Client: How can an antibody grip a largely helical surface where greasy side chains sit among acids and bases?

Consultant: It has to cover the nonpolar patches without stranding charges. Our target is a globin from the Terrabacteria group. Every structure and binding outcome here is a prediction, with nothing measured.

Client: The target sequence is: MEQTLYDQVGGEPFFEKLVAAFYVAIEQDELLRPMYPEDLEDSKRTMVLFLSQYWGGPTTYMQERGHPRLRMRHAPFRITKMARDHWMIAMSSALESVRSELTVDQFEEMTAYFEMAAHQMRNV

The starting Fv is: VH: EVQLVQSGAEVKKPGESLNISCKASGYSFANHYIAWVRQLPGKGLEWMGIIYPGDSDIRYSPSFQGQVTISADKSISTAYLQWRSLKASDSAVYYCARQAWIVRLMGLWGRGTLVTVSS VL: QSVLTQPPSVSGAPGQRVTISCAGSSSNLGERNVVYWYQQLPGTAPKLLIYGNDERASGVPDRFSGSKSGTSASLAITGLQAEDEADYYCQSSDSKNPSDAVFGTGTKVTVL

Consultant: Numbering runs sequentially along each chain. Antibody residues carry VH or VL; the others are the target's. Each variant is compared with the baseline, the best design so far.

Client: What does VL p.Tyr51Thr do? This framework tyrosine rests against Val104 and hydrogen-bonds to the backbone of Leu102 and Val104.

Consultant: It comes out behind in the prediction, with no reliable binding arrangement. Threonine is probably too short to replace those contacts.

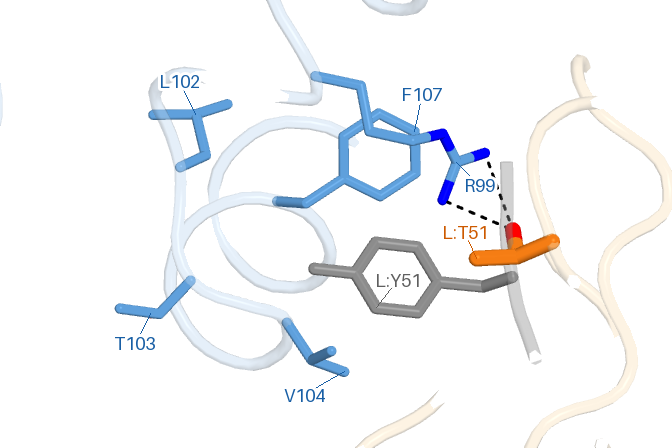
VL p.Tyr51Thr near Arg99, Leu102 and Val104, with the old side chain gray, the new one orange and target residues blue. In every panel, a dashed line is a polar contact in that particular model; the text goes by what most predictions agree on, which may be fewer bonds.

Client: And VH p.His32Arg + p.Val103Thr? The histidine, in CDR-H1, touches Ala112; the valine, in CDR-H3, touches Phe107.

Consultant: The pair comes out ahead in the prediction and becomes the baseline. Both keep their partners, while VL Tyr51 adds contact with Arg99. That hardly explains the gain, and neither change can be credited separately.

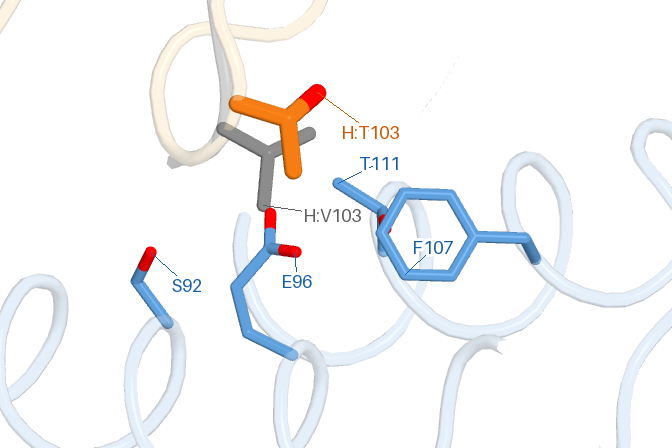
VH p.Val103Thr with Phe107 and Thr111.

Client: What about VH p.Gly107Arg? That CDR-H3 glycine only grazes Glu108.

Consultant: The prediction puts it ahead, so it is carried forward. Arginine lies against Val104 and Glu108 and forms salt bridges with Asp105 and Glu108. Its long, positive side chain likely suits this acidic patch.

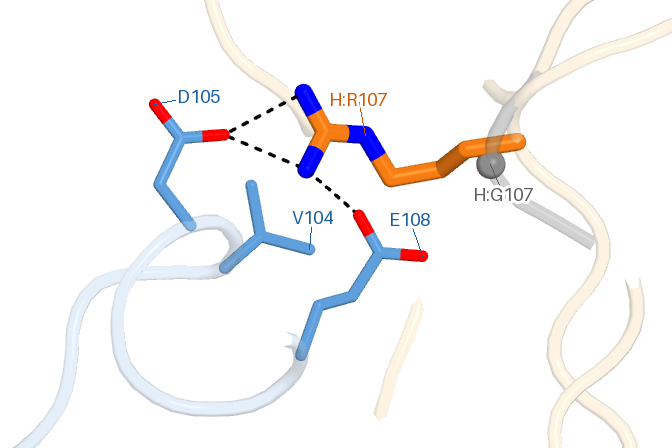
VH p.Gly107Arg with Val104, Asp105 and Glu108.

Client: Take VH p.Tyr52Phe + VL p.Tyr51Gly. The first tyrosine, in CDR-H2, leans on His119; the second contacts Arg99 and Val104.

Consultant: This falls far behind in the prediction. Phenylalanine still meets His119, but glycine makes only a backbone hydrogen bond with Arg99, and VH Trp101 loses Ile89. I suspect the missing VL ring, given the threonine result, though either change could contribute.

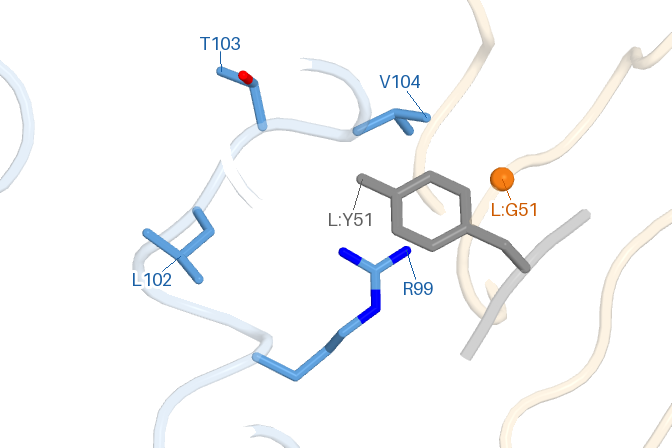
VL p.Tyr51Gly with Arg99, Leu102 and Val104.

Client: How does VH p.Tyr52Thr + p.Trp101Val fare? The tyrosine meets His119, while the CDR-H3 tryptophan covers Asp85, Met88 and Ile89 and hydrogen-bonds to Glu115 through backbone.

Consultant: It comes out far behind in the prediction, and no dependable pose emerges. Shrinking both aromatics probably removes too much contact surface, but their shares are unknown.

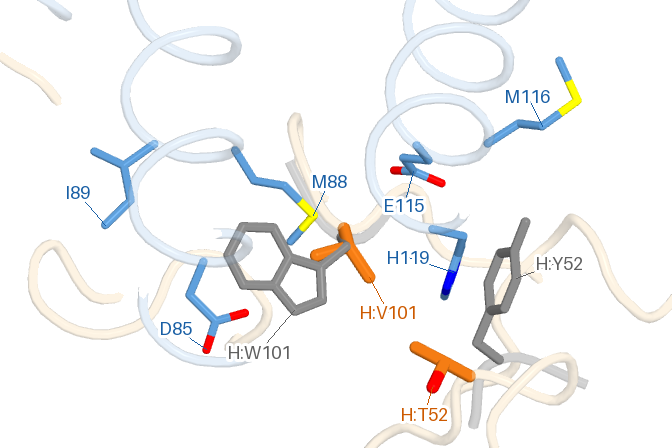
VH p.Tyr52Thr + p.Trp101Val with Met88, Ile89 and His119.

Client: Consider VH p.Ala100Leu + p.Ile102Met in CDR-H3. Alanine just brushes Thr111 and Glu115. Isoleucine contacts Met88, Ser92, Thr111 and Glu115, with backbone hydrogen bonds to Ser92 and Glu115.

Consultant: These come out ahead in the prediction, and both join the baseline. Leucine settles against Glu108, Thr111 and Ala112; methionine keeps isoleucine's contacts and adds Met91 and Phe114. Glu108 also gains packing from VH Arg32 and a salt bridge from VH Arg98, while losing packing from VH Leu105 and VH Arg107. Together, the longer side chains plausibly fill the surface better.

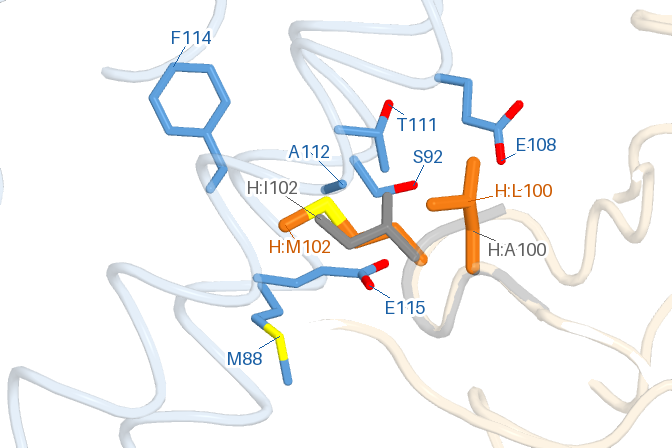
VH p.Ala100Leu + p.Ile102Met with Met88, Thr111, Ala112 and Phe114.

Client: What happens with VH p.Arg32Phe? The arginine now touches Ala112 and Glu108, forming a salt bridge with the latter.

Consultant: The prediction places it behind. Phenylalanine retains only Ala112, although VL Asp54 gains a salt bridge to Arg99. Losing positive charge near Glu108 is the likely cost.

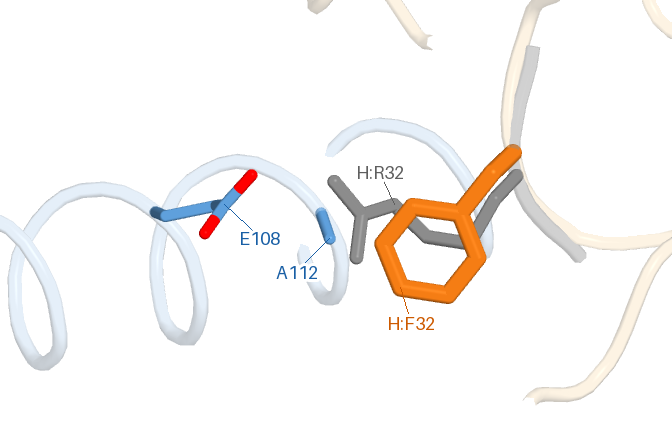
VH p.Arg32Phe with Glu108 and Ala112.

Client: And VH p.Tyr52Asn, replacing the ring against His119?

Consultant: It lands far behind in the prediction. Asparagine hydrogen-bonds to His119, and VH Leu105 regains Glu108, but these apparently cannot replace the ring's broad contact.

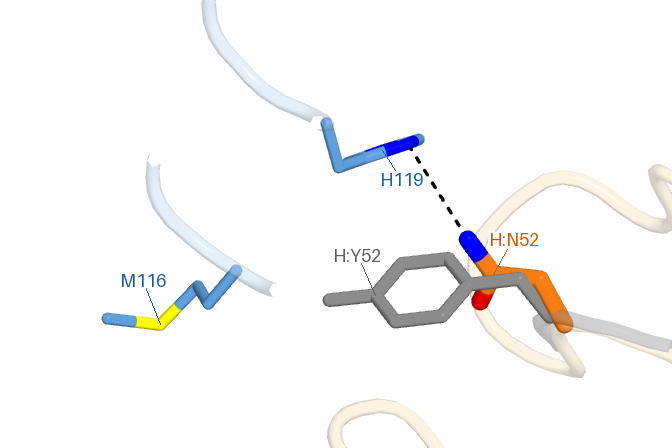
VH p.Tyr52Asn with Met116 and His119.

Client: What of VH p.Met102Arg + VL p.Pro98Ser? Methionine sits among Met88, Met91, Phe114 and their neighbours; the CDR-L3 proline touches Ile89.

Consultant: The prediction is about level, so the baseline stays. Arginine trades methionine's contacts for Ile89, which serine and VH Trp101 both lose. VH Leu100 gains Phe107, and VH Arg59 pairs with Asp85, though near the similarly charged Arg84. These shifts may compensate, but the contacts don't clearly explain the tie.

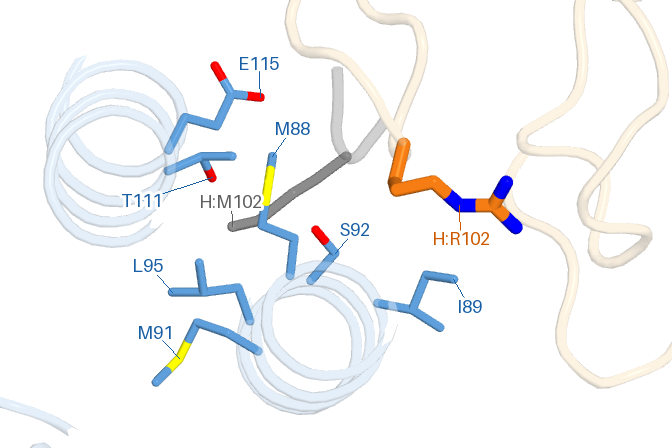
VH p.Met102Arg with Met88, Ile89 and Met91.

Client: Suppose we restore the starting residues with VH p.Arg32His + p.Met102Ile. Arginine pairs with Glu108, and methionine reaches Met91 and Phe114.

Consultant: That variant drops far behind in the prediction. Histidine scarcely reaches Ala112, while isoleucine keeps only Met88, Ser92 and the backbone bond to Glu115. Lost charge pairing and reduced packing may both matter.

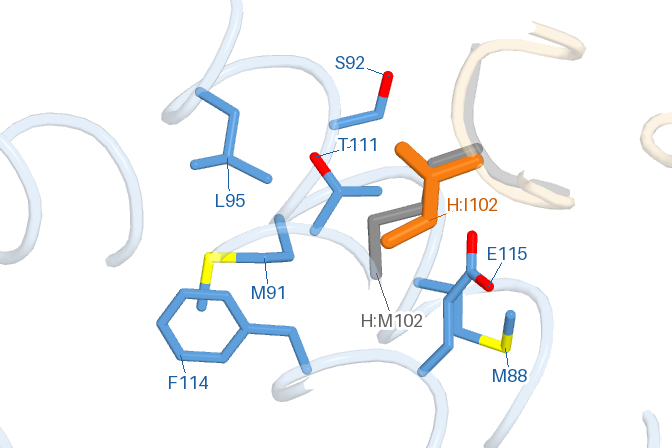
VH p.Met102Ile with Met88, Met91 and Phe114.

Client: How about VH p.Arg32Lys + VL p.Gly52Lys? The arginine contacts Glu108 and Ala112; the CDR-L2 glycine makes a backbone hydrogen bond with Arg99.

Consultant: The prediction shows little difference, and neither is kept. VH Lys32 touches only Ala112, and VH Arg98 also loses its Glu108 bridge. VL Lys52 bridges to Glu96 but presses against positive Arg99. Gains and losses may cancel, or retaining positive charge at VH 32 may suffice.

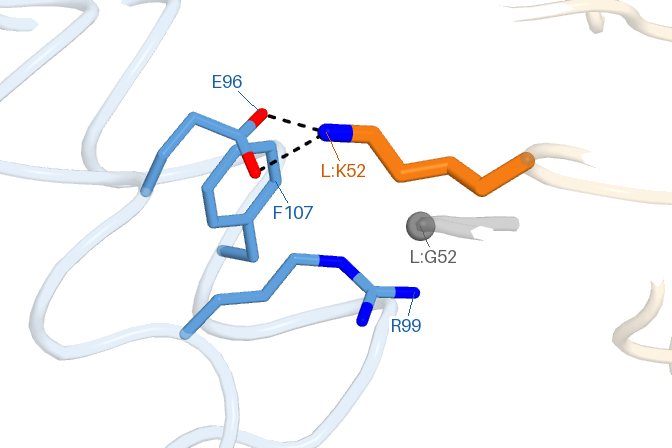
VL p.Gly52Lys with Glu96 and Arg99.

Client: And VL p.Asp54Glu? This CDR-L2 aspartate hardly meets Arg99.

Consultant: It ties, roughly, in the prediction and is not adopted. Glutamate finds no consistent partner, so its extra length seems to add nothing.

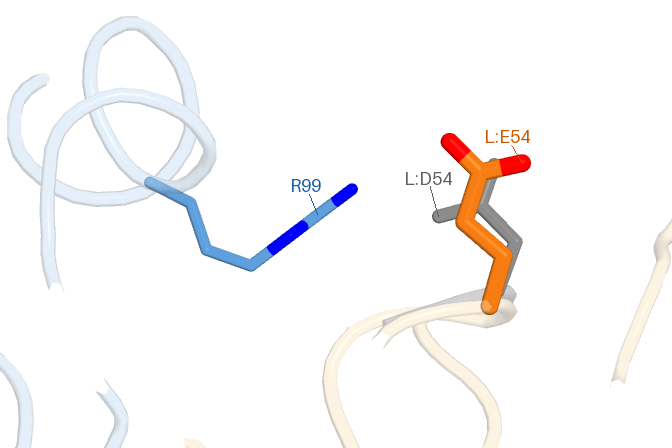
VL p.Asp54Glu with Arg99.

Client: What about VH p.Asn31Ser + VL p.Pro98Gly? The CDR-H1 asparagine touches Met116, and the proline touches Ile89.

Consultant: They come out about even in the prediction, leaving the baseline unchanged. Serine keeps Met116, while glycine lets go of Ile89. As with the earlier serine there, the proline's contact looks dispensable.

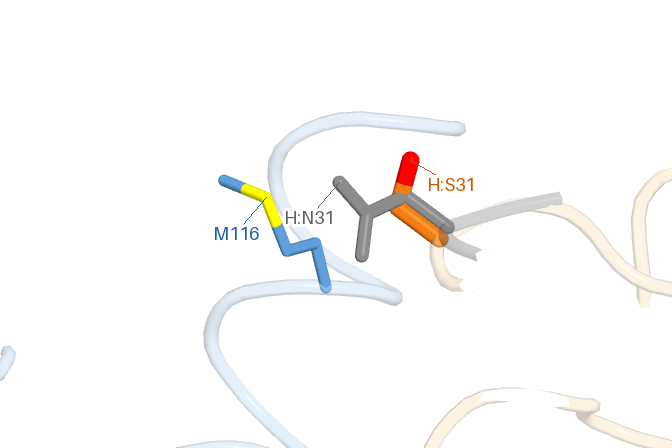
VH p.Asn31Ser with Met116.

Client: And VH p.Asp55Ser + VL p.Ser58Asp? The CDR-H2 aspartate hydrogen-bonds to His119; the CDR-L2 serine skims Val104 and Asp105.

Consultant: The prediction barely moves, so neither is retained. VH Ser55 loses the hydrogen bond and VL Asp58 sits near negative Asp105, but VL Asp54 bridges to Arg99, perhaps offsetting both.

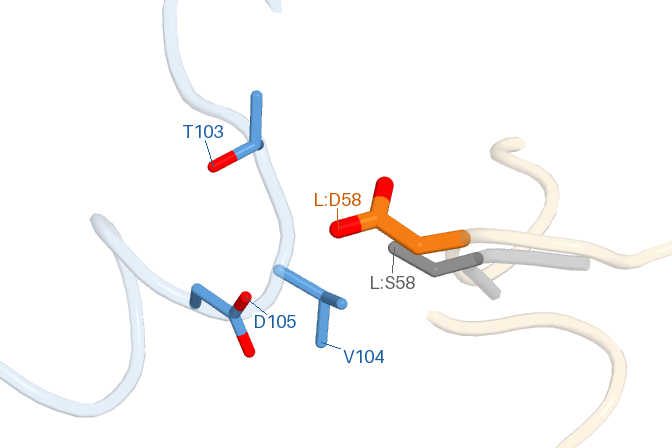
VL p.Ser58Asp with Val104 and Asp105.

Client: Which design is best overall?

Consultant: The one carrying VH p.His32Arg + p.Ala100Leu + p.Ile102Met + p.Val103Thr + p.Gly107Arg, with VL unchanged. It comes out far ahead of the start in the prediction, with a confidently modelled interface.

Its sequence is: VH: EVQLVQSGAEVKKPGESLNISCKASGYSFANRYIAWVRQLPGKGLEWMGIIYPGDSDIRYSPSFQGQVTISADKSISTAYLQWRSLKASDSAVYYCARQLWMTRLMRLWGRGTLVTVSS VL: QSVLTQPPSVSGAPGQRVTISCAGSSSNLGERNVVYWYQQLPGTAPKLLIYGNDERASGVPDRFSGSKSGTSASLAITGLQAEDEADYYCQSSDSKNPSDAVFGTGTKVTVL

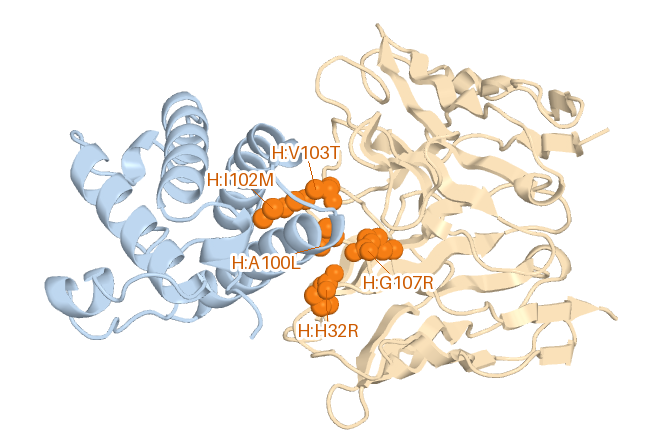
The whole final complex, with the target pale blue, the binder pale orange and side chains differing from the start as orange spheres.

Client: So what does this target want?

Consultant: The predictions favor positive side chains facing Asp105 and Glu108, notably arginine at VH 107 and VH 32. They favor tyrosine at VH 52 against His119, and at VL 51 against Val104 and the nearby backbone.

In the centre, they favor VH Leu100 and VH Met102 together, covering Thr111, Ala112, Met88, Met91 and Phe114, beside VH Trp101. None of these is tested alone, and arginine at VH 102 is tolerated in one pairing. VH 31, VH 55, VL 54 and VL 98 appear more forgiving. What the predictions suggest avoiding is shrinking the interface aromatics or giving up positive charge near Glu108.